# Mutating a minibinder against a LytTR family transcriptional regulator

The starting design was an 84-residue minibinder with three helices and an N-terminal loop. Its target was a LytTR family transcriptional regulator from Eubacteriales, possibly a single domain of that protein. All structures and binding effects described here were computed, and none was measured.

Target sequence: MRVNIIENSDTKEIFAEIHCTEVTAEVRRLESYIANFDGRIKGECDREVCYVEIKDILYFESVDNKTFIYTEDKVLTAELRLYEIEKKLSERDFFRCSKSVVVNIGKIVKLKPEISRNIIATLDNGESVVISRRYVPELKRIIGAED

Starting design: SPEFDVDPDSPEGKVMQRLRHLRREIARFRKALGPRAAELDYRLLEAAERILASGLSAEEKQRLVSEVMEAFDAHREAVRRAAQ

Co-folded model of the target and the binder:
């Protein structure tokens, strides 16, 4: 594979072209890799492809074996499972807080411990997600509350 | 809070997850459409809340909430087609 960099002062944003003889599964994987470089996740809204900026994502939730992406103003579906999202976003302050939720730690504004040892996380849009007690030790390690 | 103390893997927890998802979907849909979508979405949300508050079994609640979810999906599709 050959890569060329073209510097042009008139270019307003990074874009890329893939030149290939045939669109194979390998080419599609490369397309996704490039598209995700700018901190976007591919989702689907109303049967159309929509790219969502990672900074705008509040959380992911698995409901009935479908993965949903929640932003302040949108709900999208994703083809990725939560474990794949967790891996893809391992460097982006996302945290798996239950079997069904991966939350953006950067969107959390309040944490409230419950008697059950769960923690209720309030997000900056006023919604809440549950940090299941099983996942609380890892959260405390990430935010430095254990030390 | 009792809402967040339910075991998420129990039948009751799955009902709560479906209802929470529906509320969040409707909220975003109403925000996108403004007053044009308000009346039917409000009725669907009210129906789902009445199902949750009922004395029905978790299995029956789950089935009925799924019917409300299907009705919302149909409503959303109808609005999408009318906007084209």
């Amino acid at each position: 594979m050959r890569v060329n960099i073209i510097e042009n002062s008139d270019t307003k944003e990074i874009f890329a072209e893939i030149h290939c003889t045939e669109v194979t599964a390998e080419v599609r994987r490369l397309e996704s890799y490039i598209a995700n470089f700018d901190g976007r996740i591919k989702g689907e809204c109303d049967r159309e492809v929509c790219y969502v900026e990672i900074k705008d994502i509040l959380y992911f939730e698995s409901v009935d074996n479908k993965t949903f992406i929640y932003t302040e103003d949108k709900v999208l579906t994703a083809e990725l499972r939560l474990y794949e999202i967790e891996k893809k976003l391992s460097e982006r302050d996302f945290f798996r807080c239950s079997k069904s939720v991966v939350v953006n730690i950067g969107k959390i504004v309040k944490l409230k411990p419950e008697i059950s040892r769960n923690i209720i996380a309030t997000l900056d849009n006023g919604e809440s997600v549950v940090i299941s007690r099983r996942y609380v030790p890892e959260l405390k390690r990430i935010i430095g509350a254990e030390d | 809070s009792p809402e967040f103390d339910v075991d998420p893997d129990s039948p009751e927890g799955k009902v709560m997850q479906r209802l929470r998802h529906l509320r969040r979907e409707i909220a975003r849909f109403r925000k996108a459409l403004g007053p044009r979508a308000a009346e039917l979405d409000y009725r669907l949300l009210e129906a789902a809340e009445r199902i949750l508050a009922s004395g029905l079994s978790a299995e029956e609640k789950q089935r009925l909430v799924s019917e409300v979810m299907e009705a919302f999906d149909a409503h959303r599709e109808a609005v999408r087609r009318a906007a084209q």

Helix 1 of the binder lay across the target's strands. Binder Q17, R18, R24 and R28 met an acidic surface that included target E61, D64 and E127, while binder H21 rested on target V63 and F68. The N-terminal loop placed F4 against target I120 and V130, and helix 3 formed salt bridges with target D46 and R47. At each step, a script mutated the best design so far, and the variant was compared with that design.

## Step 1: positions 17 and 80

Mutating Q to D at position 17 and R to E at position 80 was predicted to weaken binding, and the variant was discarded. Binder Q17 had hydrogen-bonded to target E61, S100 and the S62 backbone, while R80 had rested against target D46. The variant could not be placed reliably, but both mutations would bring negative charge toward target carboxylates.

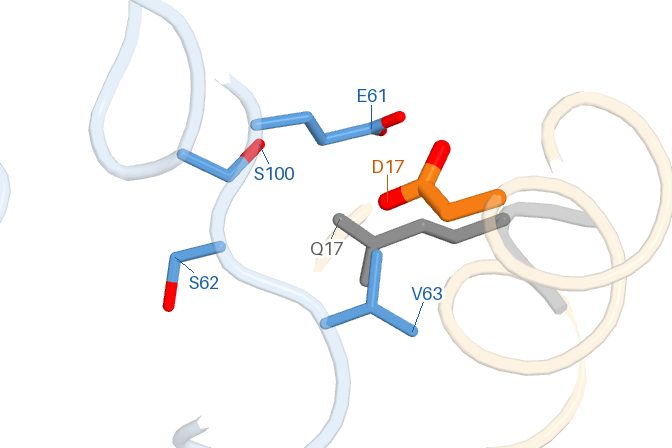
Q to D at position 17, overlaid on the earlier pose near target E61, S62, V63 and S100, with the old side chain gray, the new one orange and target residues blue. Here and below, any dashes link polar atoms that lie close in one sampled model; only those that persist from model to model count as bonds in the text.

## Step 2: positions 1 and 24

The pairing of S to K at position 1 with R to Y at position 24 was predicted to be deleterious and was dropped. Binder S1 had made a backbone hydrogen bond to target E114. R24 had formed a salt bridge with target E127 and hydrogen bonds to Y59 and the S128 backbone. No dependable pose emerged, though an uncharged tyrosine could not have kept that salt bridge.

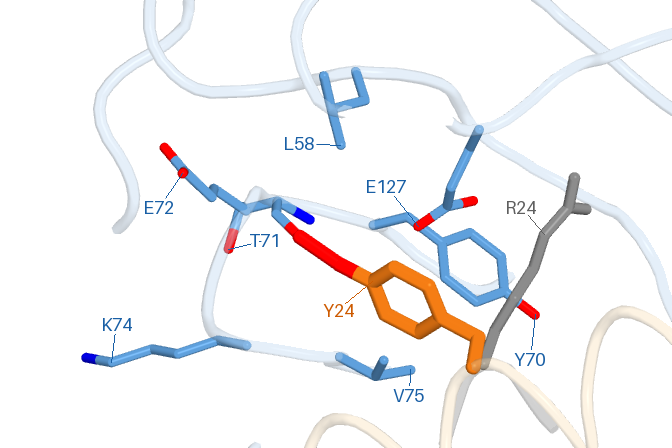
R to Y at position 24, with target Y70, V75 and E127.

## Step 3: positions 18 and 24

R to Y at position 18, together with R to Q at position 24, was predicted to diminish binding and was not kept. The two arginines had paired with target D64 and E127, respectively. The new pose was uncertain, but removing both charges plausibly reduced attraction to this acidic face.

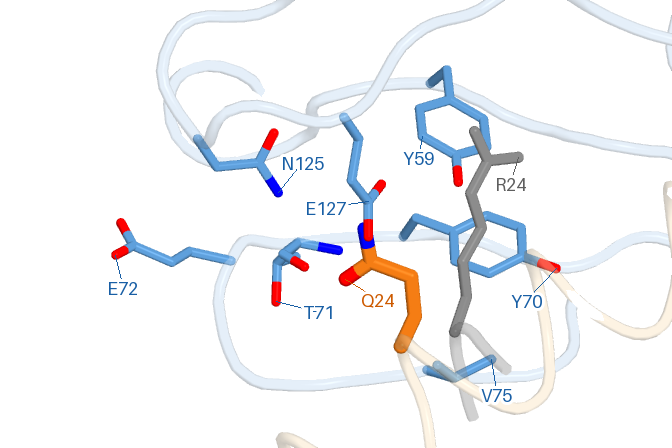
R to Q at position 24, overlaid on the earlier pose near target Y59, Y70 and E127.

## Step 4: positions 18 and 24

With R to M at position 18 and R to E at position 24, binding was predicted to weaken, so both arginines stayed. The variant had no reliable placement. Methionine cannot form a salt bridge with target D64, and glutamate would be expected to repel target E127.

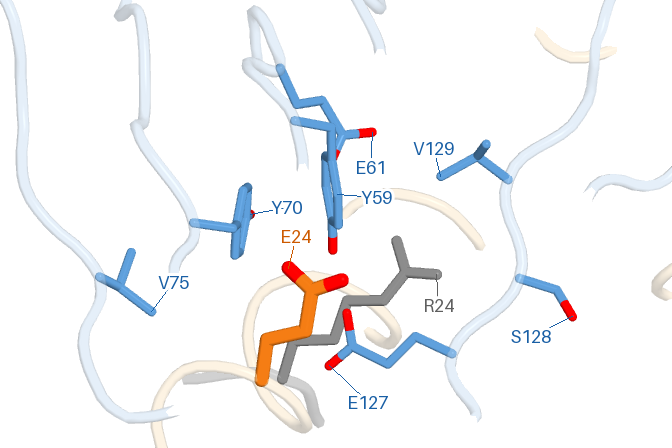
R to E at position 24, overlaid on the earlier pose near target Y59, E61 and E127.

## Step 5: positions 18 and 28

Changing R to H at position 18 and R to V at position 28 was predicted to be deleterious, and neither was retained. Binder R28 had lain along target Y70, D73, K74 and V75, bonding to the T71 and K74 backbones and pairing with E127. Although the new pose was unresolved, valine lacks that reach and charge, and mostly neutral histidine is a poor partner for target D64.

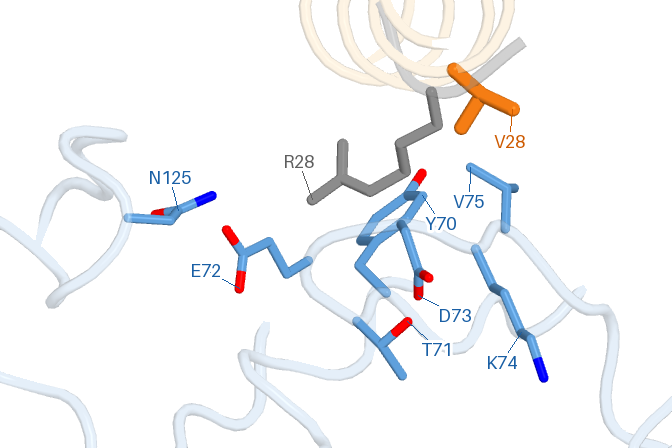
R to V at position 28, with target Y70, T71, D73, K74 and V75.

## Step 6: positions 5 and 52

Mutating D to N at position 5 and L to A at position 52 was predicted to strengthen binding, and both were carried forward. Binder D5 had sat close to the like-charged target E114, whereas N5 only grazed target E114, I115, S116 and N118. Position 52 made no lasting contact with either side chain. Elsewhere, binder P8 settled against target V130 and S132, and binder S66 bonded to target D64, while binder K31 lost its salt bridge with target E72. Relief of repulsion was a plausible cause, although the mutations were not tested separately.

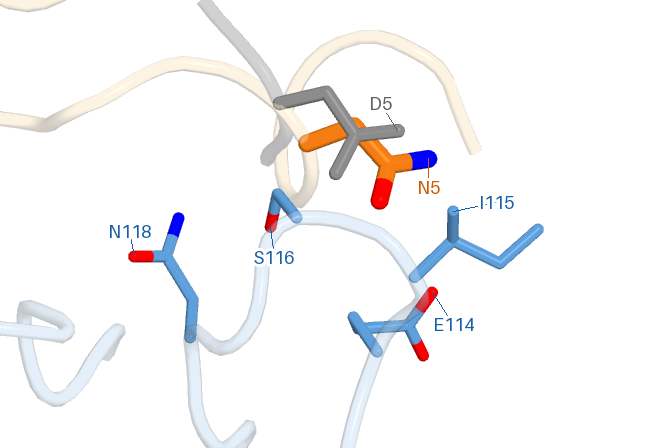
D to N at position 5, with target E114, I115, S116 and N118.

## Step 7: positions 4 and 39

F to W at position 4, combined with E to D at position 39, was predicted to boost binding greatly, and this variant became the best design so far. Like F4, binder W4 lay against target I120, S128 and V130 and made a backbone hydrogen bond to N118. Position 39 stayed off the interface, and binder R80 lost a salt bridge with target D46. The larger ring may have covered the nonpolar patch more fully, but the contacts did not establish the source of the gain.

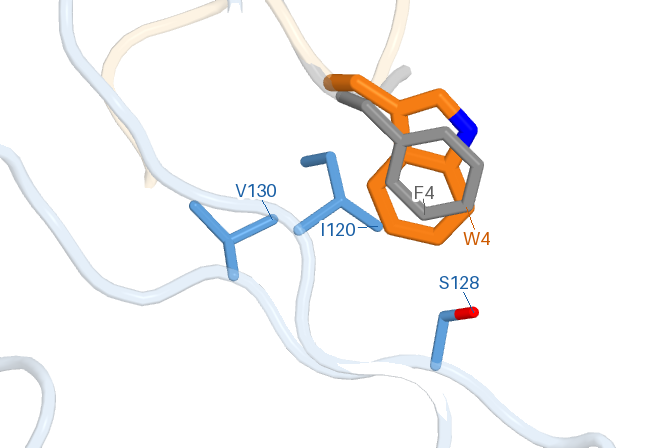
F to W at position 4, with target I120, S128 and V130.

## Step 8: positions 18 and 69

Changing R to T at position 18 and M to R at position 69 was predicted to diminish binding sharply, and the pair was rejected. Binder T18 only brushed target V63 and D64, giving up the salt bridge. R69, replacing a marginally engaged methionine, paired with target D64 instead but also approached the positive target K66. Binder D73 and E77 gained salt bridges with target K66 and R47, while binder R76 lost its own with target D46. The new pairings apparently did not make up for the losses.

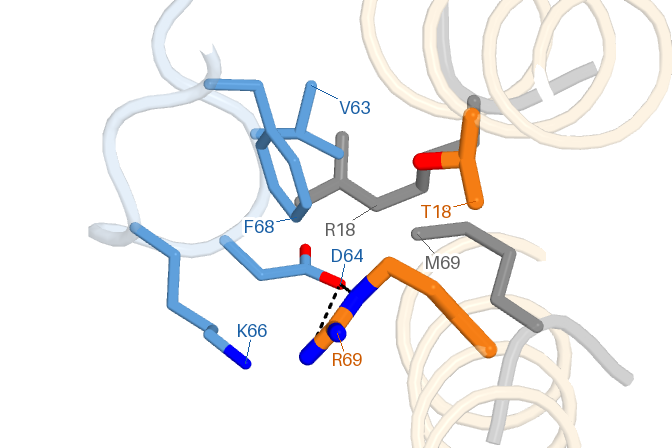
M to R at position 69 and R to T at position 18, with target V63, D64, K66 and F68.

## Step 9: positions 21 and 84

The combination of H to F at position 21 and Q to V at position 84 was predicted to weaken binding and was set aside. Binder F21 kept the packing against target V63 and F68 but lacked histidine's hydrogen bond to Y70. Binder R24 also lost its bond to target Y59, and position 84 lost a faint contact with target E48. Salt bridges were gained elsewhere, yet the result suggested that position 21 benefits from a ring able to hydrogen-bond.

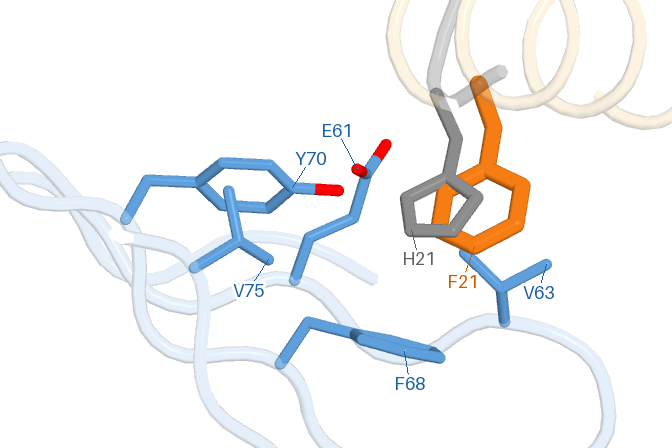
H to F at position 21, with target V63, F68 and Y70.

## Step 10: positions 35 and 42

P to G at position 35 and Y to F at position 42 were together predicted to be deleterious and were not adopted. Neither position touched the target consistently, before or after. Binder S66 and R76 lost their links to target D64 and D46. Glycine may have loosened the loop between helices, but the contacts offered no direct explanation.

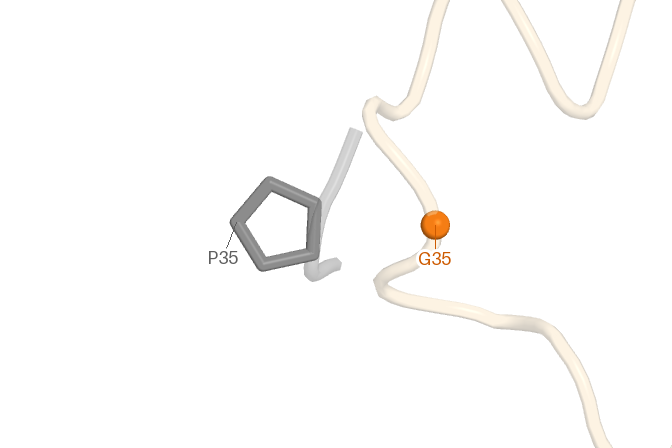
P to G at position 35, with no target residue close enough to draw.

## Step 11: positions 6 and 17

Mutating V to I at position 6 and Q to M at position 17 was predicted to weaken binding severely, and the variant was dropped. Binder V6 had only skimmed target N118, whereas Q17 had bonded to target E61, S62 and S100. No trustworthy pose was obtained. Methionine, like the earlier aspartate, lacks glutamine's hydrogen-bond-donating amide, which may have mattered here.

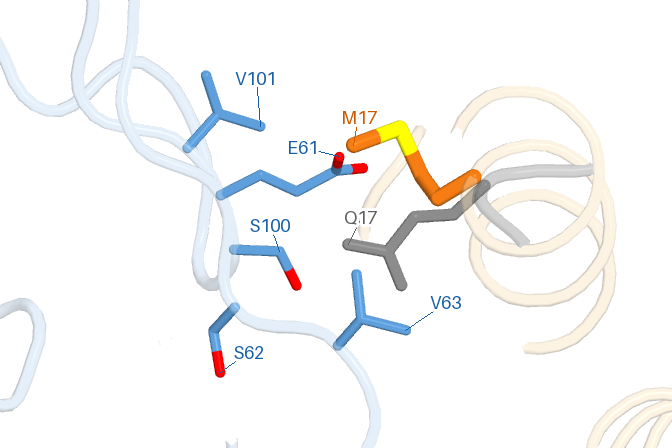
Q to M at position 17, with target E61, S62, V63 and S100.

## Step 12: positions 15 and 38

With V to A at position 15 and A to S at position 38, binding was predicted to diminish, and the best design so far was unchanged. Neither site engaged the target in either design. Binder D9 gained a salt bridge with target K99, while binder K31, S66 and R76 lost polar contacts. Any effect was presumably indirect, perhaps through the binder's own packing.

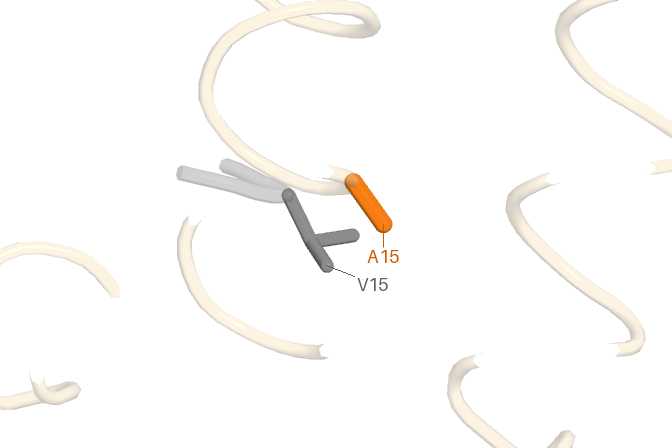
V to A at position 15, with no target residue within drawing range.

## Step 13: positions 9 and 77

D to N at position 9, paired with E to L at position 77, was predicted to be strongly deleterious and was discarded. Binder D9 had packed against target K99, which N9 scarcely reached, and position 77 lost its light contact with target R47. Binder W4 also lost its backbone bond to target N118. Both mutations removed an acid near a basic target residue, plausibly weakening electrostatic attraction.

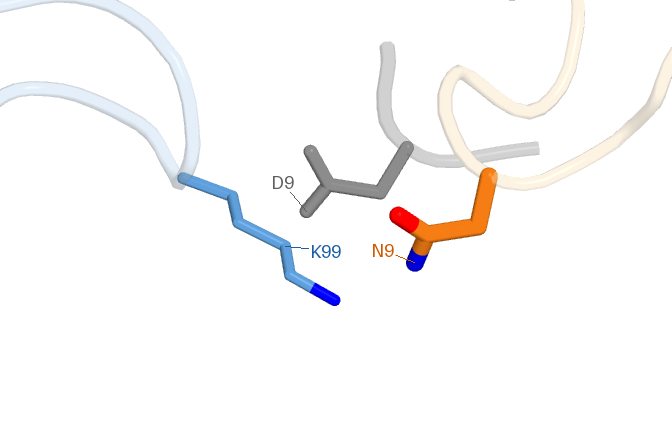
D to N at position 9, with target K99.

## Step 14: positions 4 and 28

Changing W to T at position 4 and R to E at position 28 was predicted to diminish binding greatly, and neither was kept. Binder T4 retained only the contact with target I120. E28 touched target K74 and bonded to the V75 backbone, but lost arginine's links to T71 and E127. Binder R24 also released target Y59 and S128. Reduced nonpolar coverage and the reversed charge may both have contributed.

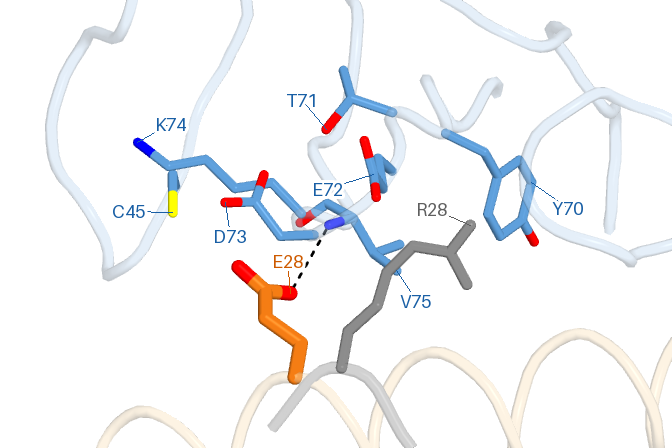
R to E at position 28, with target T71, D73, K74 and V75.

## Step 15: positions 24 and 28

R to K at position 24, alongside R to E at position 28, was predicted to weaken binding substantially, so both arginines remained. Binder K24 kept the salt bridge with target E127 and leaned on Y70, but lost the hydrogen bonds to Y59 and S128. E28 made only a bond to the target V75 backbone. Lysine thus preserved the charge without arginine's bonding network, although its cost could not be separated from that of E28.

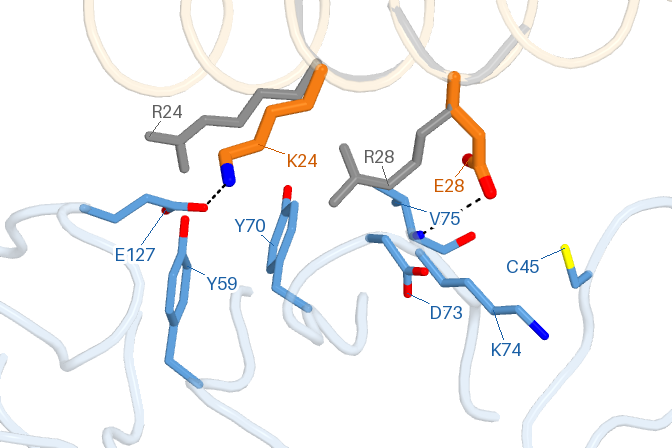
R to E at position 28 and R to K at position 24, with the old binder overlaid on the new pose near target Y59, Y70, V75 and E127.

## Step 16: positions 5 and 18

Mutating N to L at position 5 and R to N at position 18 was predicted to be highly deleterious, and the pair was rejected. Binder L5 grazed only target S116 in the stretch that N5 had skimmed, and N18 could not keep the salt bridge with target D64. Binder W4 lost contact with target V130, while binder R20 gained a salt bridge with target E61. Leucine may suit this polar edge poorly, but the loss of R18 could also explain the result.

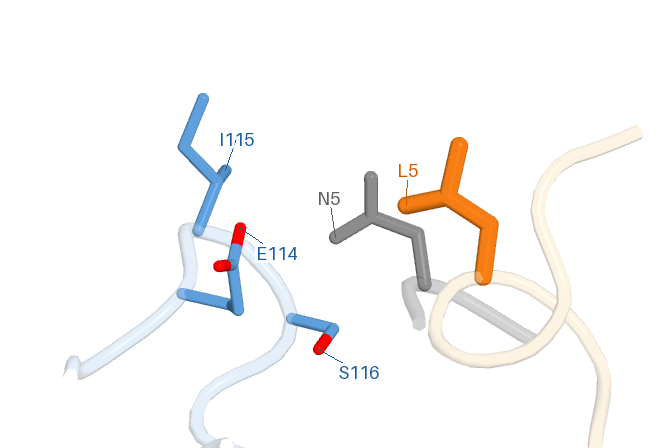
N to L at position 5, with target E114, I115 and S116.

## Step 17: positions 8 and 69

With P to A at position 8 and M to W at position 69, binding was predicted to weaken markedly, and the variant was set aside. Binder P8 had lightly touched target S98, V130 and S132, as M69 had target V63 and D64. Neither replacement held a steady contact, and binder R76 lost its salt bridge with target D46. These modest changes did not explain so large an effect, though proline may have helped shape the loop.

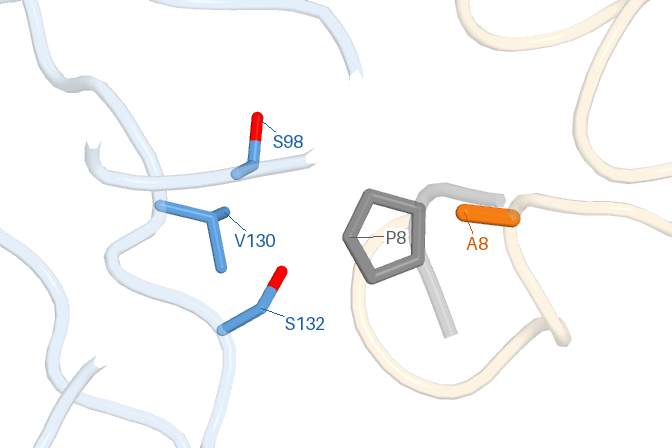
P to A at position 8, with target S98, V130 and S132.

## Step 18: positions 6 and 25

Changing V to L at position 6 and E to M at position 25 was predicted to be beneficial, and both were carried forward. Binder L6 made a backbone hydrogen bond to target N118, which V6 had only skimmed. M25 packed against target V75 as glutamate had, but without bringing a charge to that nonpolar side chain. Binder N5 gained bonds to target E114 and the I115 backbone, and binder R28 gained packing against target Y70, while binder Q17 lost contact with target V63. A better-seated loop, the more hydrophobic contact, or both could have been responsible.

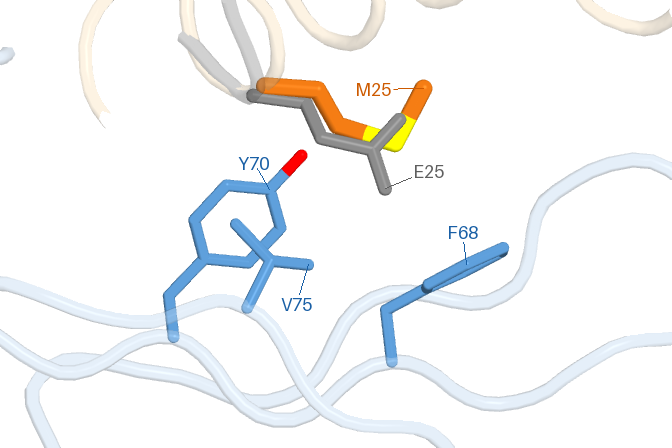
E to M at position 25, with target F68, Y70 and V75.

## Step 19: positions 9 and 18

D to L at position 9, combined with R to N at position 18, was predicted to diminish binding steeply and was not retained. Binder D9 had packed against target K99 and bonded to its backbone, while R18 had paired with target D64. The variant's placement was unreliable, but both mutations removed a charge that complemented the target.

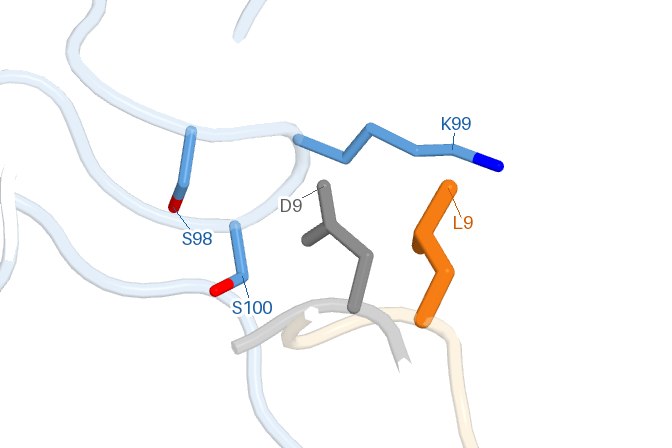
D to L at position 9, overlaid on the earlier pose near target S98, K99 and S100.

## The final design and what the target favors

The best design overall came from step 18 and combined the mutations of steps 6, 7 and 18. It was predicted to bind far more strongly than the starting design, and its interface was modelled with confidence.

Final design: SPEWNLDPDSPEGKVMQRLRHLRRMIARFRKALGPRAADLDYRLLEAAERIAASGLSAEEKQRLVSEVMEAFDAHREAVRRAAQ

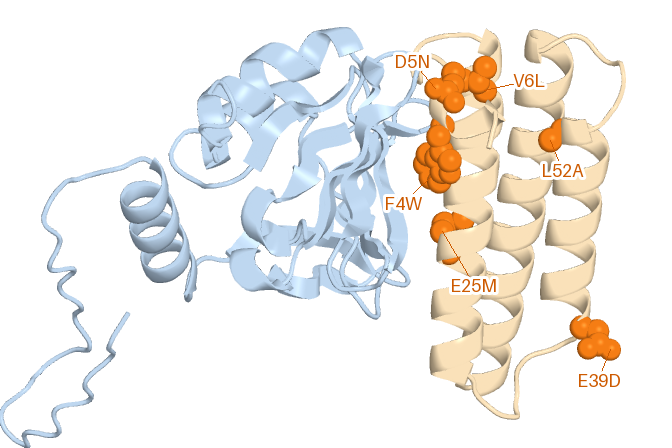
The whole final complex, with the target pale blue, the binder pale orange and side chains that differ from the start shown as orange spheres.

Because mutations were always made in pairs, preferences at single positions remained inferences. On binder helix 1, the predictions favored arginines at 18, 24 and 28, facing target D64 and E127, with the latter two also bonding to the target backbone. They favored glutamine at 17 for target E61 and S100, a hydrogen-bonding histidine at 21 for target Y70, and nonpolar methionine at 25 for target V75.

In the binder's N-terminal loop, the predictions favored a large aromatic residue at 4 over target I120 and V130, and a neutral polar residue at 5 beside target E114. Leucine at 6, proline at 8 and aspartate at 9, next to target K99, completed this segment. Helix 3 added peripheral salt bridges that came and went between variants.

The predictions argued against placing acids near the target's carboxylates, replacing the arginines at 18, 24 and 28, shrinking the ring at 4, or trading hydrogen-bonding side chains at 9, 17 and 21 for nonpolar ones.